Biochemist: The target is an Spx/MgsR family transcriptional regulator from Sutterella, with this sequence: MNKIYGIKNCGSVKKALEWFVARDLPFEFHDFRKEGIDPVLLDEWIAKTSCDVLLNRKGLLWRKLDKARREAVCDNPEGMRALMLENPVIIKRPVIVHPDGSVTVGVDEEAWERLAG

The starting design is a 74-residue minibinder: HHHHHHHHHEEVKYVLKMAKIIKKKAKKKLKGKAKKQVQYILKWTDKELEKEIKKDPKFAKFIKLLYKKVEKAQ

Predicted starting complex, target first:
């Protein structure tokens, strides 16, 4: 079962859902804006990827942070983790946990071809 | 004189009707692959669906695709 995490109306999430539906691939969708994020789950994603991979530095929330705050989390995995726990909306989407337990971040159709089943 | 406006409005109504049918079927516990996929639609209110369908043609196409898959899963 593919577990797709993100925000229900995000363009990249809608693109992923269309890709999976078109290919009859099973998934569960989890909205971390509405539900927040479990710290244990986030730590599993970090272990399989990294804080640098997960942290969205191109979105509105990142741009709204003052420069000092952005600099404080630079090269600071624990700071990035805390920021993502406090503000799940700053996490790149989608995050997909594939049937084999592997994790992909963002739109990556080549990876999905190999991993989604 | 504004045929494009009328066509878009009718398209939005049609797709919204499909989305509402999907929501009803999702509440009745579908079987197979569609069972989990349709839970996504339950996260939307009818007002949210109408607004998103109107502003995003790709989302409208997604609703149509999902509707076809739900019908096959019956």
């Amino acid at each position: 079962m593919n577990k797709i995490y993100g925000i229900k109306n995000c363009g990249s999430v809608k693109k992923a859902l269309e890709w999976f539906v078109a290919r009859d691939l099973p998934f569960e969708f989890h909205d971390f804006r509405k539900e927040g994020i479990d710290p244990v789950l986030l730590d599993e994603w970090i272990a399989k990827t990294s804080c640098d991979v997960l942290l969205n530095r191109k979105g509105l929330l990142w741009r709204k942070l003052d420069k000092a705050r952005r600099e404080a989390v630079c090269d600071n995995p624990e700071g990035m983790r805390a920021l993502m726990l406090e503000n799940p909306v700053i996490i790149k989407r989608p995050v997909i946990v594939h049937p084999d337990g592997s994790v992909t971040v963002g739109v990556d159709e080549e990876a999905w071809e190999r991993l989604a089943g | 004189h504004h045929h494009h406006h009328h066509h878009h409005h009718e398209e939005v109504k049609y797709v919204l009707k499909m989305a509402k049918i999907i929501k009803k079927k999702a509440k009745k516990k579908l079987k197979g692959k569609a069972k989990k996929q349709v839970q996504y639609i339950l996260k939307w209110t009818d007002k949210e669906l109408e607004k998103e369908i109107k502003k995003d043609p790709k989302f409208a196409k997604f609703i149509k695709l999902l509707y076809k898959k739900v019908e096959k899963a019956q």

Where does it sit?

Structural biologist: It covers the target helix bearing Lys14, Leu17, Glu18 and Val21, the strand from Phe27 to Phe29, and loops carrying Lys8 and Asp24. The binder's second helix follows the strand, its fourth lies against the target helix, and acidic residues between them face the target's lysines. All structures and outcomes here come from prediction, and none has been confirmed by experiment.

Biochemist: The first trial changes the binder by Lys43→Leu/Trp44→Phe/Lys58→His. What happens?

Structural biologist: Computed binding goes up, making this the best design so far. Leu43 gives up a salt bridge to target Glu35 but nestles against target Lys8, Phe29 and Lys34. Phe44 keeps target Lys8 and leaves Asn9. Lys58 had no steady partner, whereas His58 touches target Lys14 and Lys15 and hydrogen-bonds to Glu18. That added reach may help, though the substitutions aren't tested separately.

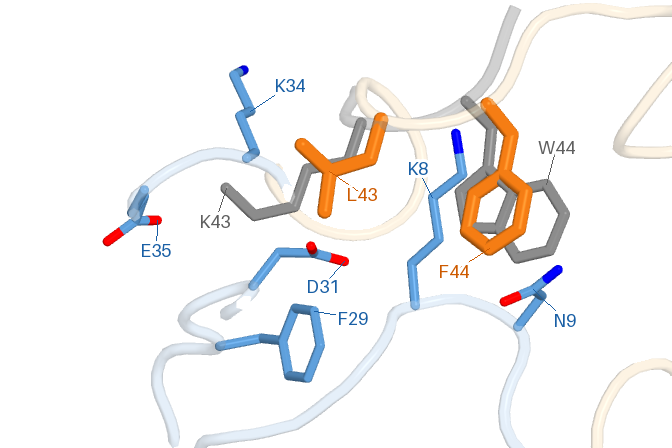
Lys43→Leu/Trp44→Phe near target Lys8, Phe29 and Lys34, with old side chains gray, new ones orange and target residues blue. Dashes in these pictures mark polar contacts in a single prediction; only those that persist from model to model count as bonds in the text.

Biochemist: Building on that, what about Lys33→Asp/Gln37→Met/Leu43→Asp?

Structural biologist: It ranks about the same and isn't kept. Asp33 and Met37 lose polar links to target Asp24 and Leu25. Asp43 trades nonpolar contacts for a salt bridge with target Lys34, which may compensate.

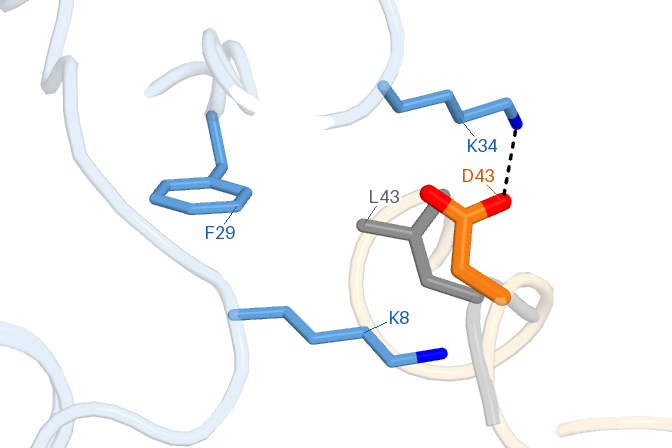
Leu43→Asp beside target Lys8, Phe29 and Lys34.

Biochemist: And Leu43→Phe/Glu48→Met/Phe59→Met/Phe62→Val?

Structural biologist: The modelled interaction gets much weaker. Phe43 loses the backbone hydrogen bond to target Lys8, and uncharged Met48 cannot form Glu48's salt bridge with that lysine. Met59 still meets target Lys14, but little Val62 no longer reaches target Val21 or Phe27, probably leaving that hydrophobic patch underfilled.

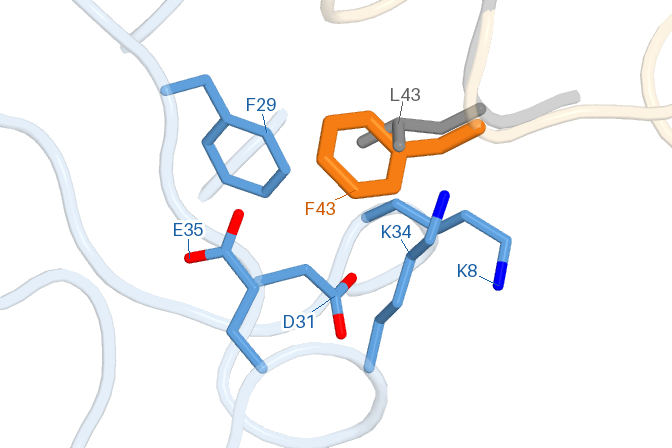
Leu43→Phe among target Lys8, Phe29, Asp31 and Lys34.

Biochemist: How does Gln37→Met/Val38→Ala/Lys61→Arg/Leu65→Ile fare?

Structural biologist: It ranks better and becomes the best design so far. In the fourth helix, Arg61 adds a salt bridge to target Glu18, which Lys61 merely touched, while Ile65 retains target Val21 and Ala22. Met37 exchanges a hydrogen bond to the target's Leu25 backbone for contact with Pro26, and position 38 has no steady partner either way. The salt bridge is a plausible contributor, but it isn't isolated.

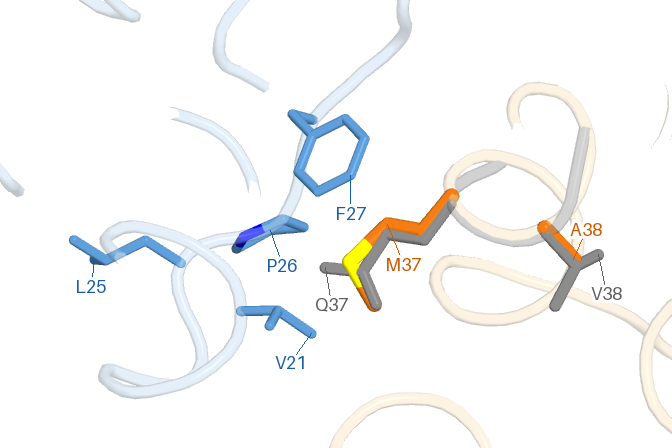
Gln37→Met/Val38→Ala with target Val21, Leu25, Pro26 and Phe27.

Biochemist: From that design, what does Lys36→Leu/Tyr40→Leu/Phe44→Glu do?

Structural biologist: Computed binding drops sharply, and the model cannot place the binder reliably. Lys36 had paired with target Glu28 and Phe44 had leaned on target Lys8. Tyr40 had touched target Leu17 and Phe29 while hydrogen-bonding to the Lys8 backbone. Leucine has neither its reach nor its hydroxyl, which may matter.

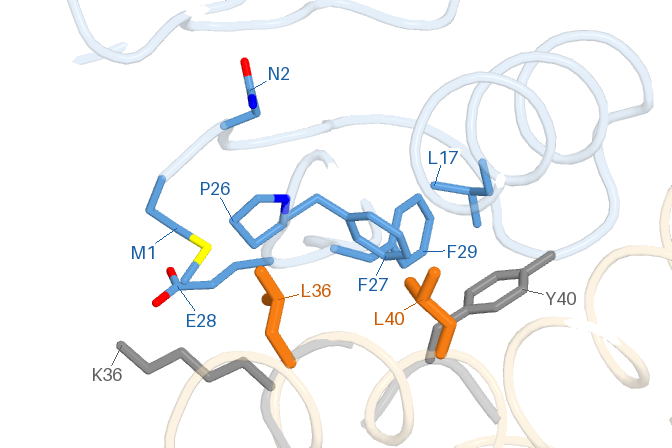
Tyr40→Leu/Lys36→Leu overlaid on the earlier design's pose, near target Leu17, Glu28 and Phe29.

Biochemist: What about Lys36→Tyr/Tyr40→Ile/Asp56→Leu?

Structural biologist: That ranks worse. Ile40 keeps target Leu17 and Phe29 but loses Lys8, hydrogen bond included. Tyr36 and Leu56 still touch target Glu28 and Lys14, respectively, without the salt bridges. Despite new hydrogen bonds elsewhere, greasy contact seems a poor replacement for these polar links.

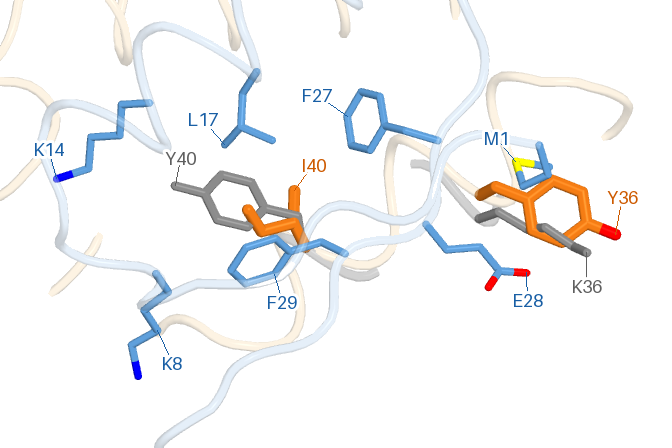
Tyr40→Ile/Lys36→Tyr with target Lys8, Leu17, Glu28 and Phe29.

Biochemist: And Phe59→Asp/Arg61→His/Lys69→Thr, all in the fourth helix?

Structural biologist: The modelled interaction is far weaker. Asp59 gains a salt bridge to target Lys14, but the binder's Glu52, Asp56 and His58 stop nestling against that lysine. His61 offers target Glu18 a hydrogen bond in place of a salt bridge, and short Thr69 loses the charge pair with target Asp24. The new pairing apparently cannot cover those losses.

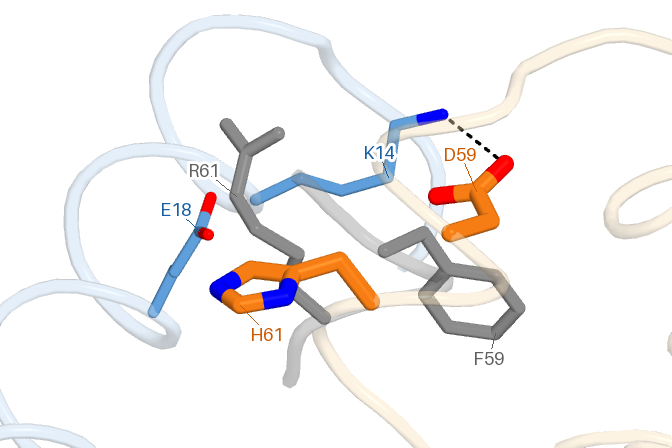
Arg61→His/Phe59→Asp beside target Lys14 and Glu18.

Biochemist: What comes of Lys33→Asp/Met37→Gln/Leu43→Lys/His58→Ser?

Structural biologist: Computed binding is essentially unchanged, so the best design so far stands. Gln37 and Lys43 recover their original links to the target's Leu25 backbone and Glu35. Asp33 stays against target Pro26, and Ser58 leaves target Lys14 and Lys15 but still hydrogen-bonds to Glu18. Met37, Leu43 and His58 therefore look replaceable, at least in this combination.

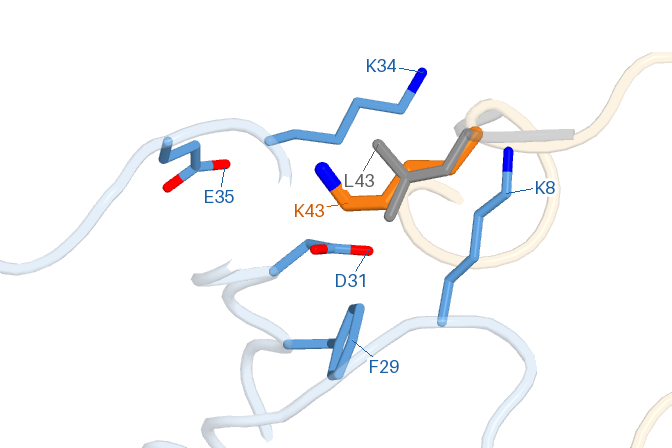
Leu43→Lys near target Lys8, Phe29 and Glu35.

Biochemist: How about Phe44→Leu/Asp56→Glu/Phe59→Ile/Phe62→Met?

Structural biologist: Computed binding goes down. Leu44 and Ile59 keep their partners, but Met62 misses target Phe27, and Glu56 forms no salt bridge with target Lys14 despite retaining the charge. The binder's Leu43 and Glu48 also lose their hold on target Lys8. Even conservative substitutions may shift the fit.

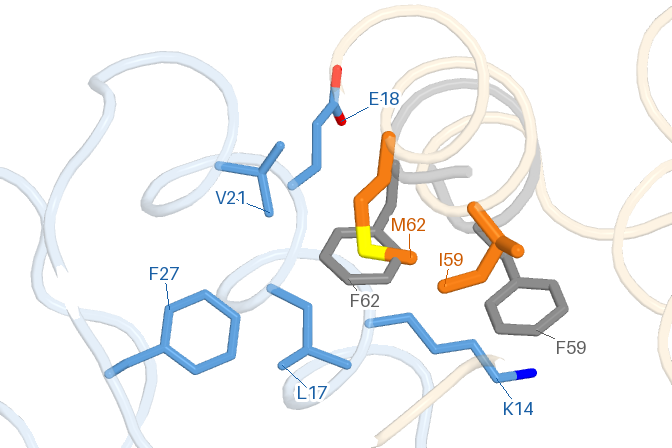
Phe62→Met/Phe59→Ile with target Lys14, Leu17, Val21 and Phe27.

Biochemist: And Leu43→Ile/Phe44→Trp/Glu52→Ile/Phe59→Tyr?

Structural biologist: It ranks far worse, with no dependable binding arrangement. Trp44 was present in the starting design, so it is an unlikely sole cause. Ile52 removes an acid that paired with target Lys14, a reasonable suspect, but there are no trustworthy new contacts to check.

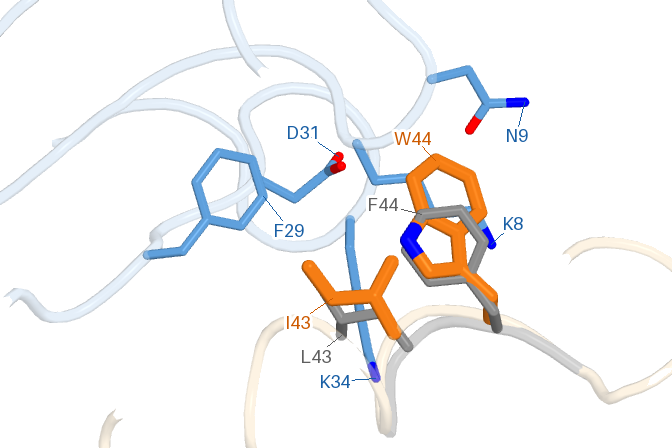
Leu43→Ile/Phe44→Trp superimposed on the earlier design's pose, near target Lys8, Asn9 and Phe29.

Biochemist: What does Tyr40→Lys/Phe44→Tyr/Ile65→Val give?

Structural biologist: A much weaker modelled interaction, with the binder's placement uncertain. Lys40 would put a positive charge where a ring lay among target Lys8, Leu17 and Phe29. That seems harsher than adding a hydroxyl at 44 or trimming the side chain facing target Val21.

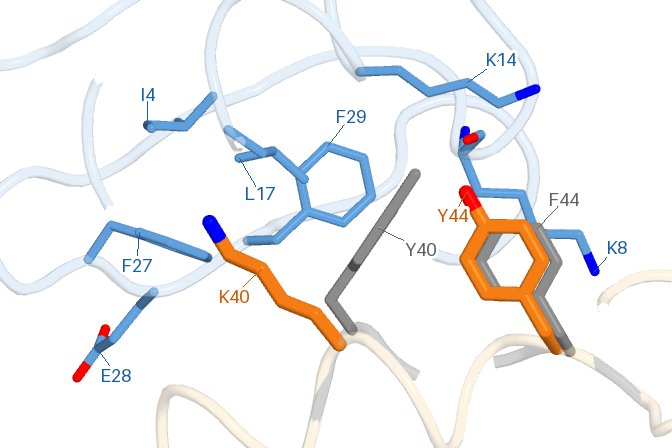
Tyr40→Lys/Phe44→Tyr laid onto the earlier design's pose, with target Lys8, Leu17 and Phe29.

Biochemist: And Glu52→Leu/Asp56→Tyr/Phe59→Glu?

Structural biologist: Computed binding falls steeply, and no convincing complex emerges. The original residues all surround target Lys14, the acids pairing with its charge and the ring lying against it. Moving the negative charge to 59 and the ring to 56 apparently fails to recreate that setting.

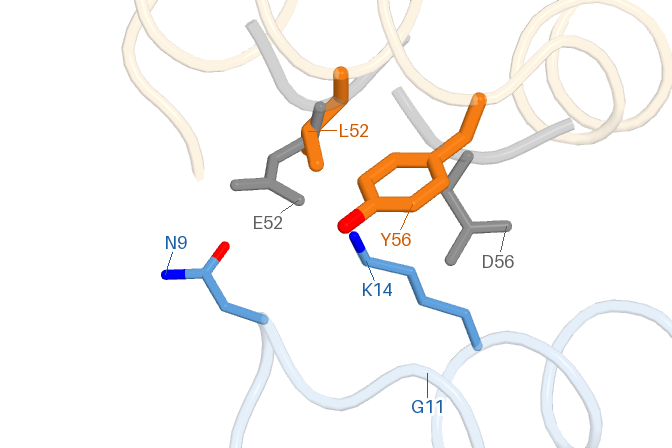
Asp56→Tyr/Glu52→Leu near target Asn9, Gly11 and Lys14.

Biochemist: What happens with Glu48→Arg/Asp56→Glu/Arg61→Pro?

Structural biologist: The design ranks much worse and cannot be positioned with confidence. Arg48 would face target Lys8 with a like charge, and Glu56 lengthens a partner of target Lys14. Pro61 removes the salt bridge to target Glu18 and could distort the fourth helix. Any of these might contribute.

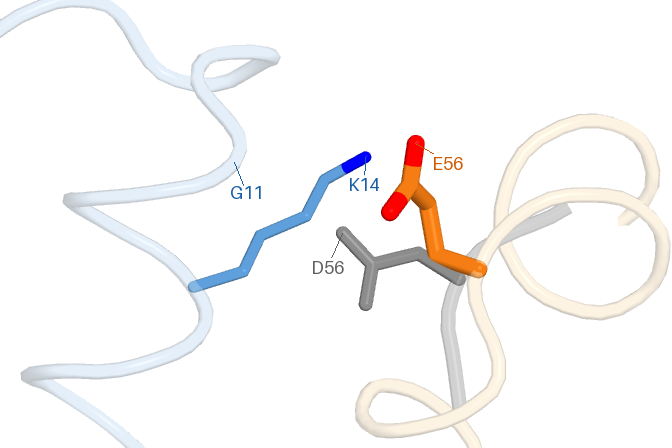
Asp56→Glu overlaid on the earlier design's pose, beside target Gly11 and Lys14.

Biochemist: How does His9→Lys/Lys33→Asp/Leu43→Asp/Lys64→Gln compare?

Structural biologist: The modelled interaction holds about level, and the substitutions aren't carried forward. Binder positions 9 and 64 have no steady target contact before or after, and Asp33 still meets target Pro26. Asp43 leaves target Phe29 but keeps the backbone hydrogen bond to Lys8 and pairs with Lys34, apparently a fair exchange.

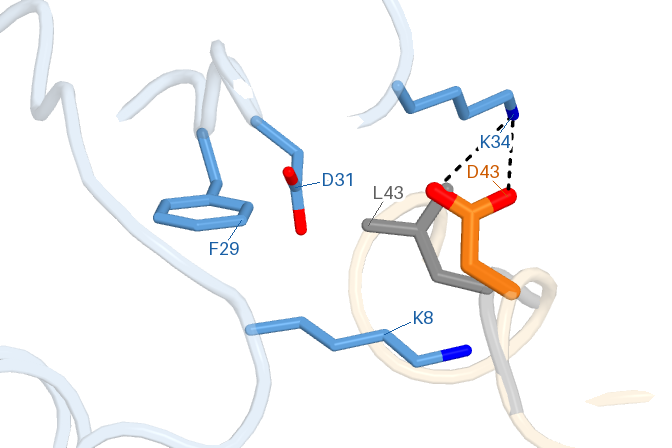
Leu43→Asp with target Lys8, Phe29, Asp31 and Lys34.

Biochemist: And Leu43→Met/Glu52→Gln/His58→Asn/Arg61→Ala?

Structural biologist: Computed binding goes down a long way. Met43 preserves much of leucine's role. However, Gln52 reduces a salt bridge with target Lys14 to a hydrogen bond, Ala61 cannot pair with target Glu18, and Asn58 only grazes the target. Loosening the polar grip on the target helix is the likely cost.

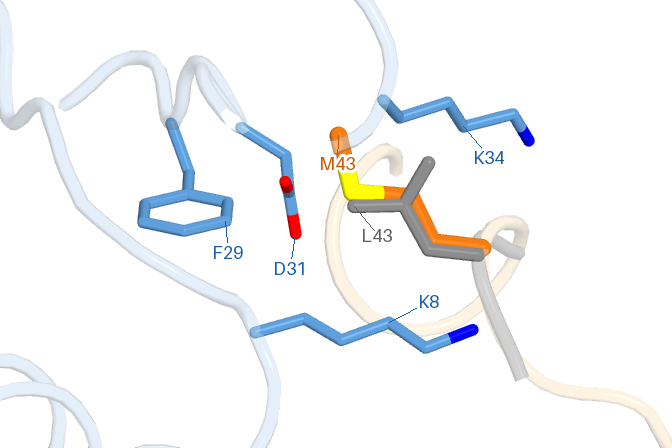
Leu43→Met among target Lys8, Phe29, Asp31 and Lys34.

Biochemist: What about Tyr40→Lys/Phe59→Met/Phe62→His?

Structural biologist: It ranks far worse, and the prediction settles on no reliable placement. Tyr40 and Phe62 both covered target Leu17, with Phe62 also spanning Val21 and Phe27. Charged or polar replacements probably suit that surface poorly, while Met59 also removes the ring beside target Lys14.

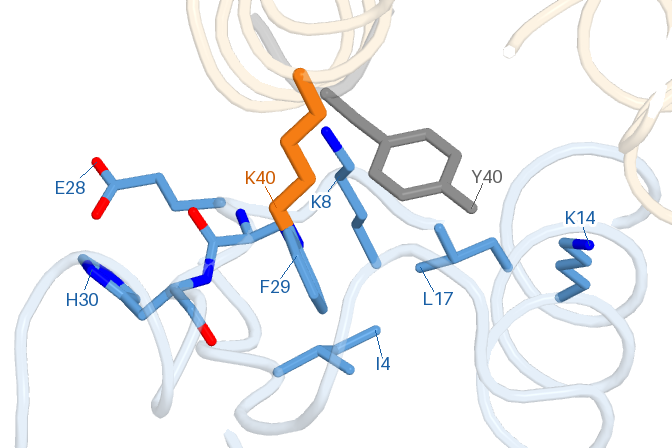
Tyr40→Lys superimposed on the earlier design's pose, near target Lys8, Leu17 and Phe29.

Biochemist: And Lys33→Pro/Lys36→Ser/Leu43→Ser/Glu52→Asp?

Structural biologist: Computed binding stays about where it was, so the best design so far remains. Pro33 still meets target Pro26, and Ser36 swaps the salt bridge with target Glu28 for a hydrogen bond to the Phe27 backbone. Ser43 retains only its backbone bond to target Lys8. Asp52 keeps the salt bridge to target Lys14 and adds a hydrogen bond to Asn9, perhaps offsetting the loss of binder Asp56's salt bridge.

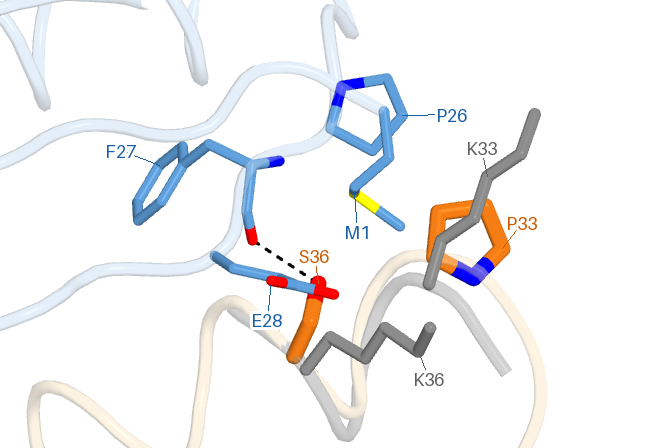
Lys36→Ser/Lys33→Pro with target Met1, Pro26, Phe27 and Glu28.

Biochemist: What does Met37→Ser/Glu48→Leu/Asp56→Ile/Ile65→Ala do?

Structural biologist: The modelled interaction gets much weaker, leaving no credible docked structure. Leu48 and Ile56 remove acids that paired with target Lys8 and Lys14. Ser37 and Ala65 shrink side chains that covered target Pro26, Phe27, Val21 and Ala22. Charge pairing and nonpolar coverage probably both suffer.

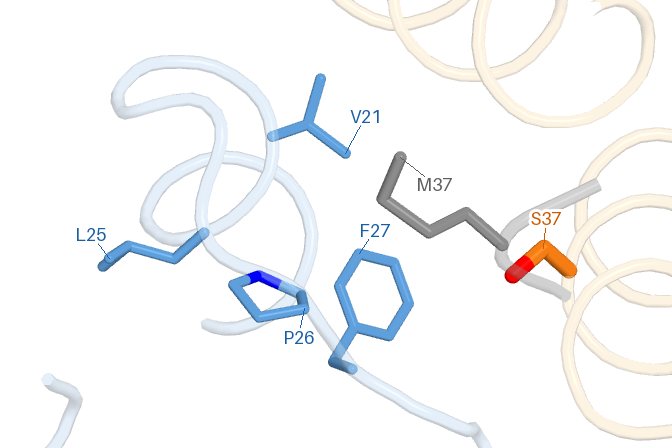
Met37→Ser near target Val21, Leu25, Pro26 and Phe27.

Biochemist: Which design comes out best overall?

Structural biologist: The one from the fourth trial, which ranks better than the start and has a confidently predicted interface. It carries Gln37→Met/Val38→Ala/Lys43→Leu/Trp44→Phe/Lys58→His/Lys61→Arg/Leu65→Ile, giving this sequence: HHHHHHHHHEEVKYVLKMAKIIKKKAKKKLKGKAKKMAQYILLFTDKELEKEIKKDPHFARFIKILYKKVEKAQ

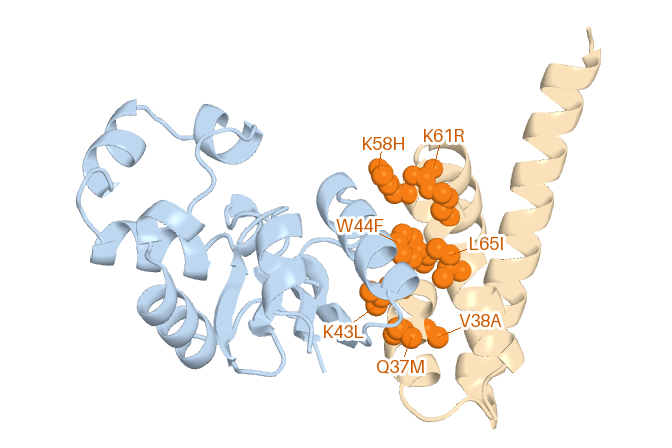
The whole final complex, with the target pale blue, the binder pale orange and side chains that differ from the start as orange spheres.

Biochemist: So what does this target want from a binder?

Structural biologist: Since substitutions always come in groups, the lessons for single positions are inferences. The predictions favor an aromatic center: binder Tyr40 over target Leu17 and Phe29, hydrogen-bonded to the Lys8 backbone, and binder Phe62 over target Leu17, Val21 and Phe27. Nonpolar Ile65 and Leu66 extend the cover of target Val21, and Phe44 rests against target Lys8.

Around that center they favor matched charges. Binder Glu48 answers target Lys8, while an acid at 52 and Asp56 meet target Lys14, with Phe59 alongside. Binder Arg61 pairs with target Glu18, and binder Lys69 with target Asp24.

There is more freedom at binder position 33, at 43 with leucine, lysine, aspartate or serine, at 37 with methionine or glutamine, and at 36 and 58, where serine can keep a hydrogen bond. The predictions argue against replacing the rings at 40, 59 and 62, neutralizing or reversing the acids facing the target's lysines, and losing the positive charge opposite target Glu18.